Side-chain swaps in a minibinder against NudC domain-containing protein 2

The target was mouse NudC domain-containing protein 2.

Target sequence: SAPFEERSGVVPCGTPWGQWYQTLEEVFIEVQVPPGTRAQDIQCGLQSRHVALAVGGREILKGKLFDSTIADEGTWTLEDRKMVRIVLTKTKRDAANCWTSLLESEYAADPWVQDQMQRKLTLERFQKENPGFDFSGAEISGNYTKGGPDFSNLEK

Starting binder sequence: MTKKEKVEKRIYNFKLDVDFLLNMLEAYSKRHSLEAAREYLKGLIKIYEKYKQEFINDIEEILK

Predicted starting complex, target first:
Amino acid sequence: SAPFEERSGVVPCGTPWGQWYQTLEEVFIEVQVPPGTRAQDIQCGLQSRHVALAVGGREILKGKLFDSTIADEGTWTLEDRKMVRIVLTKTKRDAANCWTSLLESEYAADPWVQDQMQRKLTLERFQKENPGFDFSGAEISGNYTKGGPDFSNLEK
Amino acid sequence: MTKKEKVEKRIYNFKLDVDFLLNMLEAYSKRHSLEAAREYLKGLIKIYEKYKQEFINDIEEILK
Repeated sequence: SAPFEERSGVVPCGTPWGQWYQTLEEVFIEVQVPPGTRAQDIQCGLQSRHVALAVGGREILKGKLFDSTIADEGTWTLEDRKMVRIVLTKTKRDAANCWTSLLESEYAADPWVQDQMQRKLTLERFQKENPGFDFSGAEISGNYTKGGPDFSNLEK
Repeated sequence: MTKKEKVEKRIYNFKLDVDFLLNMLEAYSKRHSLEAAREYLKGLIKIYEKYKQEFINDIEEILK
């Protein structure tokens, strides 16, 4: 089975160390760590435009983020003793600000994943800006003829 | 970013909005009668008009 259980409602971009994904307002970074890793083994620096993570003295990722985040809202946790999860809050929160890579020059999504990420953010925007309107077609159309499992209208 | 690049990006994003609305109509019509789909379309048109106006305003702002 996969190292991580698939999370419903997200479009992940896989990396050598785990995955990242995004919403309108946040970016999530999920890093697999060895069993038995303790919080004291984790060194994580979160700045507005930079991220650095080392586990047991070994650098996992470090670099300039794709776009700005709110430094004071960045957090990390060690979950189930198997994963470090970093949550960053985007400064720009509209669907036009879909991150196509995690860092300026690394961990870019391939074109298909980029399109799926953008389509998810479009749905989130429609739901946010049109409360009460029935967008269930995006959530129920899970057939695989031309669409994805949870967002059947994301493929184009 | 140049004005031309800003316009191109804004057009791309508006195309995604229109495509989403069309996909919603298509999905709805597969599960409901044509009369129900007609009423649903009226709602989609109201949303489209809002986003069309936002698009126009954004383009005008870029071109200032």

All structures and effects on binding described here came from computation, with nothing measured experimentally.

The first candidate made two swaps in the binder, D17→E and M24→A, and was computed to be neutral, so the starting design remained the baseline. Glutamate kept aspartate's salt bridge to target R125. Methionine had lain against target F135, G137 and A138, whereas alanine reached only A138, suggesting that some of this packing was dispensable.

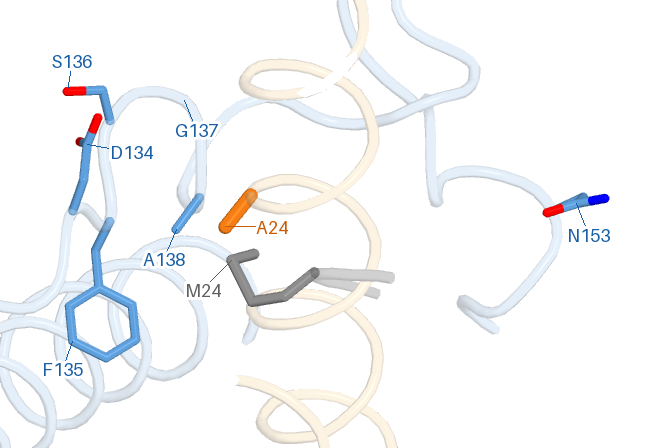
M24→A near target F135, G137 and A138, with the old side chain gray, the new one orange and target residues blue. Dashes in these pictures mark polar contacts in a single prediction; the text goes by what most predictions agree on, which may be fewer bonds.

Pairing M24→A with I47→F was computed to be unfavorable. On the binder's second helix, F47 retained isoleucine's contacts with target N130, F133 and F135 but lost F126. Nearby, binder K50 lost its hydrogen bonds to target N130 and the E129 backbone. The larger ring may have disturbed this polar neighbor.

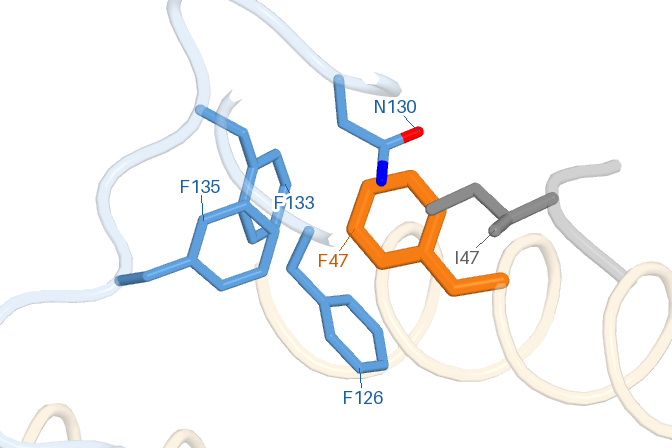
I47→F among target F126, N130, F133 and F135.

L16→V with M24→A made no appreciable computed difference. On the first helix, leucine had touched target Q118, and valine added R119 and T122, while A24 only grazed the target. Gains and losses may have balanced, and neither swap was kept.

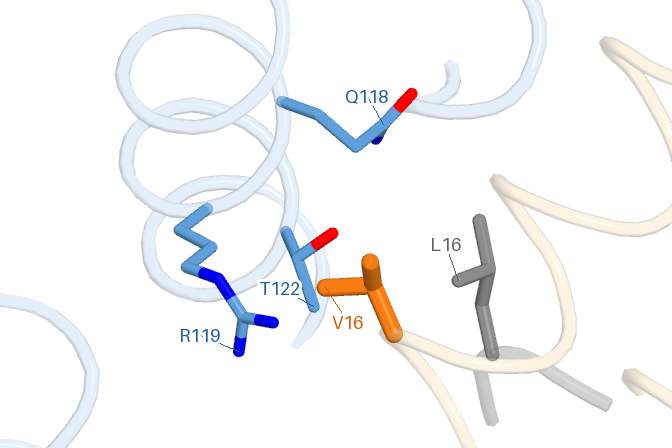
L16→V beside target Q118, R119 and T122.

The next candidate, K9→V with L21→I, was computed to be neutral. Lysine had only brushed target A96, and valine found no lasting partner. Isoleucine simply took over leucine's hydrophobic contact with target F126.

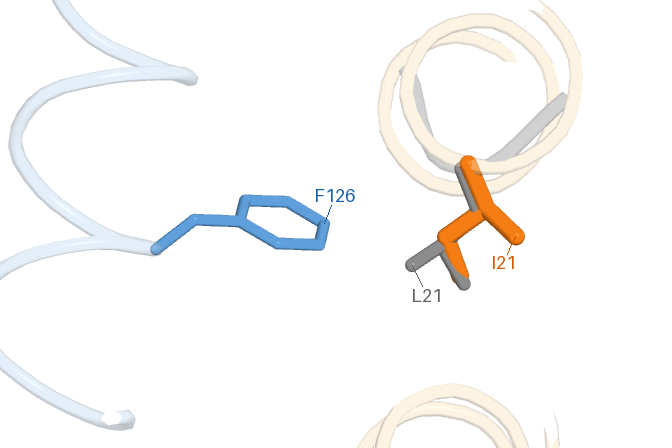
L21→I beside target F126.

D17→E together with F20→I was computed to be favorable and became the baseline. Binder F20 had rested against target T122, L123, F126 and F135; the smaller isoleucine met R119, T122 and F126. E17 preserved the salt bridge to target R125. Since D17→E had also appeared in a neutral candidate, a better fit at position 20 seemed the likelier explanation, although that swap was never tested alone.

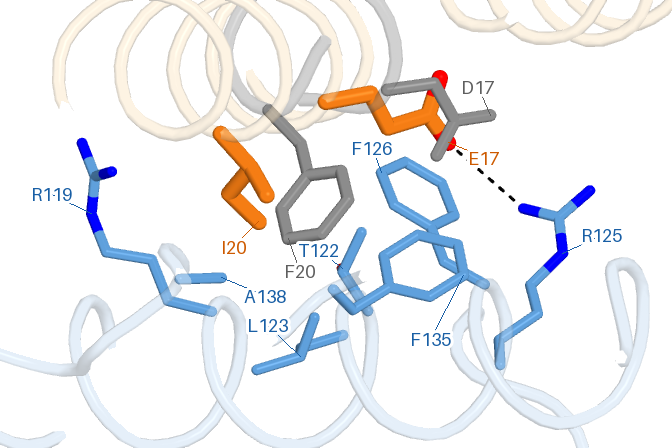
F20→I and D17→E with target R119, T122, R125 and F126.

On this baseline, I20→V with I47→F was computed to be unfavorable. Valine kept the same partners, while F47 added target F135 and L154 to isoleucine's N130 and F133. However, the binder shifted, and its K50 lost the hydrogen bond to the target's E129 backbone. The added packing may have come at the expense of overall fit.

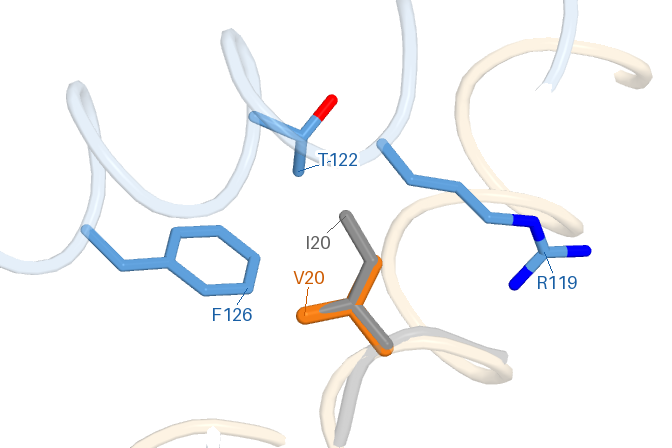
I20→V near target R119, T122 and F126, with the old binder overlaid on the new pose.

Combining N23→D with I47→F gave an unfavorable computed result. Aspartate turned a glancing contact with target R119 into a salt bridge, and F47 added target F135. Yet binder K50 traded both hydrogen bonds for a salt bridge to target E129, again suggesting that a ring at position 47 unsettled its surroundings.

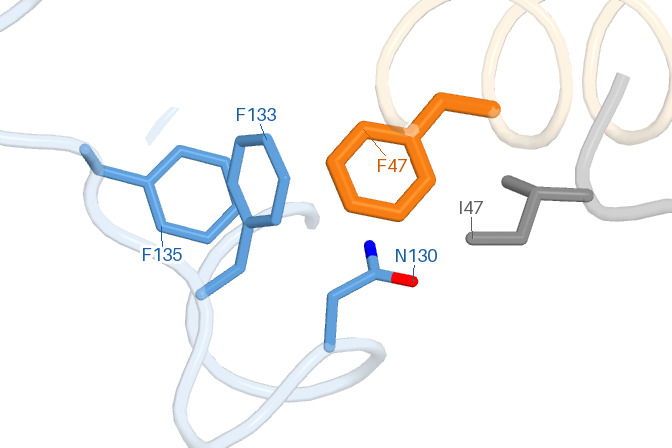
I47→F beside target N130, F133 and F135.

The candidate carrying I47→T and K50→T was computed to be strongly unfavorable. T47 touched target F126 instead of N130 and F133, and the short T50 made neither of lysine's hydrogen bonds. The disruption extended to the first helix, where binder E17 lost its salt bridge to target R125. The two shortened side chains had probably helped to seat the binder.

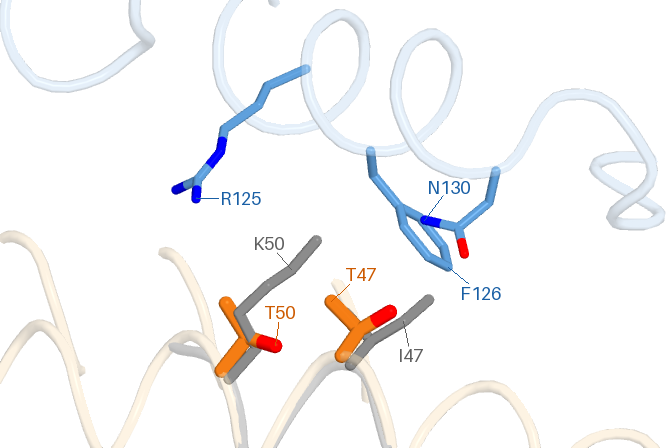
I47→T and K50→T near target R125, F126 and N130, with the old binder overlaid on the new pose.

For M24→V with R31→K, the computed effect was slightly unfavorable. Valine kept methionine's contacts with target F135 and A138 but exchanged F133 for G137. Arginine had skimmed target S136 and G137, whereas lysine had no steady partner. These modest changes did not single out a cause.

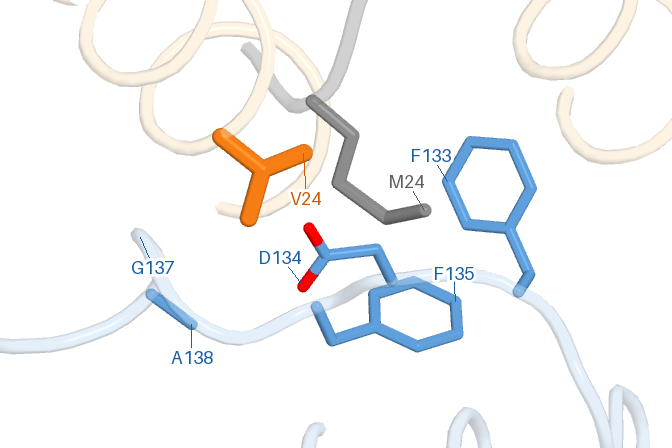
M24→V near target F133, F135, G137 and A138.

Four swaps together, L16→V, E17→D, I20→V and M24→A, were computed to be slightly favorable and formed the new baseline. Each shortened a side chain on the first helix. V16 and D17 kept their predecessors' partners, V20 added target L123, and A24 retained only target F135, which binder L21 now also reached. Smaller side chains may have let the helix settle more snugly, though the credit belonged to the set.

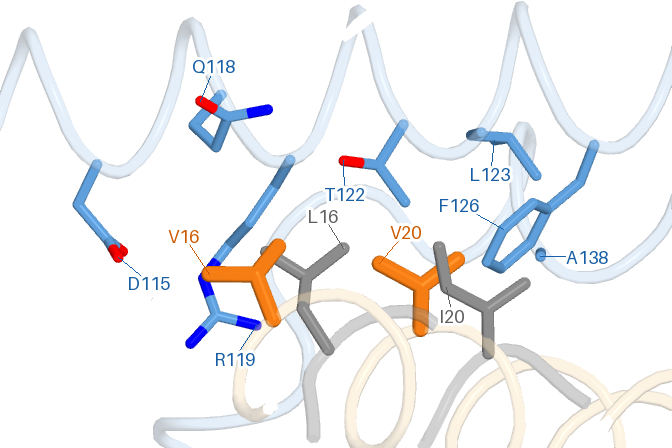
I20→V and L16→V with target Q118, R119, T122, L123 and F126.

N13→L, D17→E, Y28→F and I47→D were jointly computed to be neutral. L13 firmed up a faint contact with target A96, E17 added target T122, and position 28 stayed marginal. D47 largely gave up isoleucine's packing against target N130 and F133. A charge would be expected to suit that aromatic patch poorly, so gains elsewhere may have masked a cost.

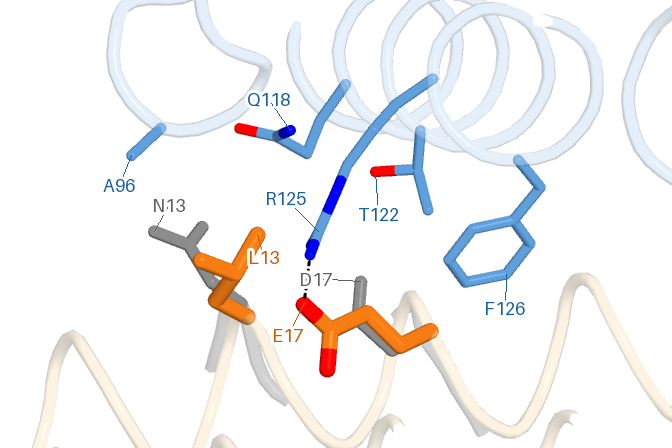
D17→E and N13→L with target A96, Q118, T122, R125 and F126.

A candidate with Y12→R, V16→M, A27→E and R31→K left predicted binding about level. R12 lost tyrosine's hydrogen bond to target D115, and K31 lost arginine's salt bridge to target D134. M16 and E27 kept the existing partners. The lost polar contacts were perhaps minor, or were offset as binder K50 regained its bond to the target's E129 backbone.

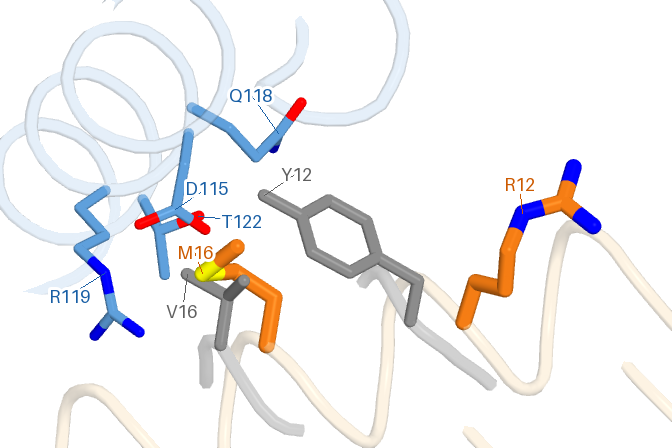
V16→M and Y12→R near target D115, Q118, R119 and T122.

R31→K with Y40→Q was computed to be neutral. The salt bridge from binder position 31 to target D134 disappeared again. On the second helix, glutamine preserved tyrosine's contact with target F133 and its hydrogen bond to the D134 backbone, so an aromatic ring did not appear essential there.

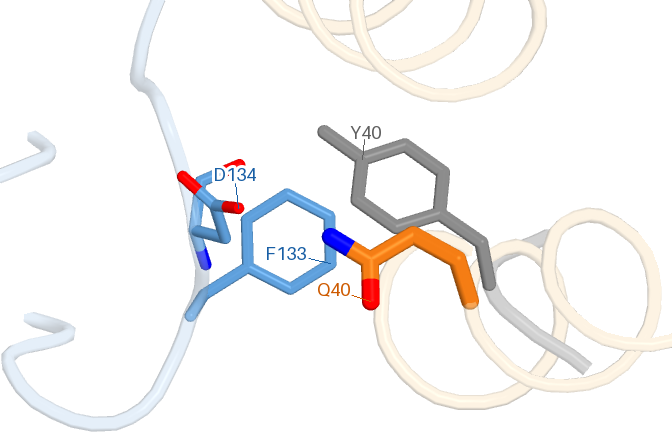
Y40→Q beside target F133 and D134.

Together, V16→Q, A24→W, L44→Y and I47→F were computed to be strongly unfavorable. Where alanine had touched only target F135, tryptophan spread across a surface including L123, F126, Y144 and F151. Y44 left target F133 for F151, F47 broadened its contacts, and Q16 lost target R119 and T122. The binder moved, and its Y12 lost the bond to target D115. The added bulk probably prevented the earlier seating, despite all the new contacts.

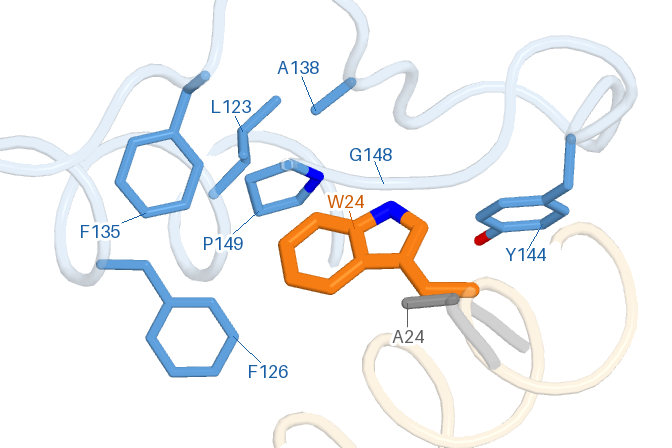
A24→W among target L123, F126, F135 and Y144, with the old binder overlaid on the new pose.

N13→L with N23→D was computed to be favorable, and both swaps entered the baseline. Each asparagine had made only faint contact. Leucine now lay against target A96 and Q118, plausibly burying more nonpolar surface, while aspartate met target T145. Its charge may also have suited nearby target R119, although D23 formed no salt bridge here. Both swaps had earlier appeared in discarded candidates that also altered position 47, which may have hidden their value.

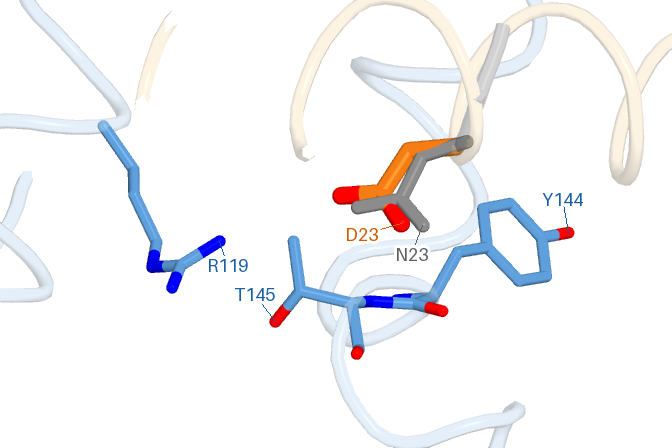
N23→D near target R119, Y144 and T145.

The combination of V16→I, D17→E, A24→L and Y48→M was computed to be neutral and was not kept. I16 held the same partners, E17 restored a salt bridge to target R125 that the baseline lacked, and L24 added target G137 and A138. Position 48 made no steady contact either way. Binder L21 and I47 both lost target F135, possibly cancelling the gains.

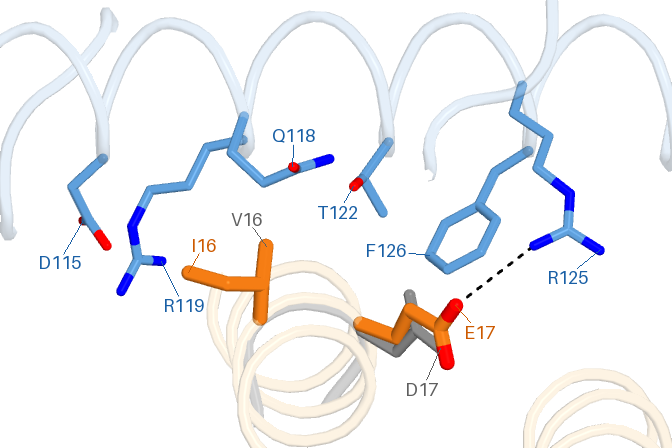
V16→I and D17→E with target Q118, R119, T122, R125 and F126.

The best design overall carried N13→L, L16→V, F20→V, N23→D and M24→A, and was computed to be far more favorable than the start.

Final binder sequence: MTKKEKVEKRIYLFKVDVDVLLDALEAYSKRHSLEAAREYLKGLIKIYEKYKQEFINDIEEILK

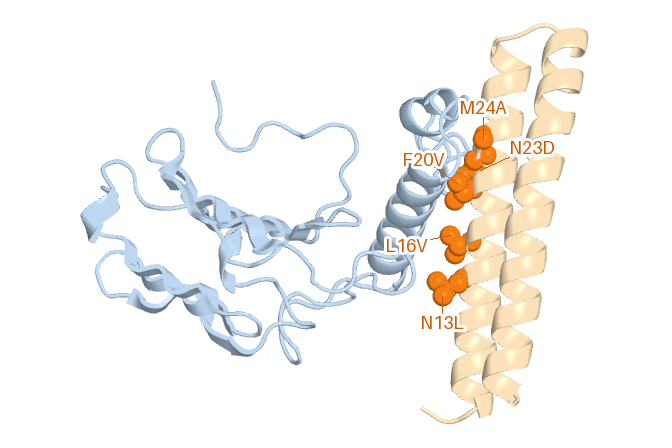
The final complex, with the target pale blue, the binder pale orange and side chains that differ from the start as orange spheres.

On the binder's first helix, the predictions favored compact hydrophobic side chains at 16 and 20 against the target helix spanning Q118 to F126. Leucine at binder position 13 and aspartate at 23 were favored as a pair. Either acid served at 17, an aliphatic residue suited 21, and alanine sufficed at 24.

On the second helix, the predictions favored retaining L44 and I47 against target F133, with K50 hydrogen-bonded to target N130 and tyrosine or glutamine at 40 reaching the target's D134 backbone. Binder D19, Y51 and E54 supplied further polar contacts but were never varied. The changes to avoid, all judged in combinations, were phenylalanine at 47, threonines at both 47 and 50, and several bulky aromatics crowded into 24, 44 and 47.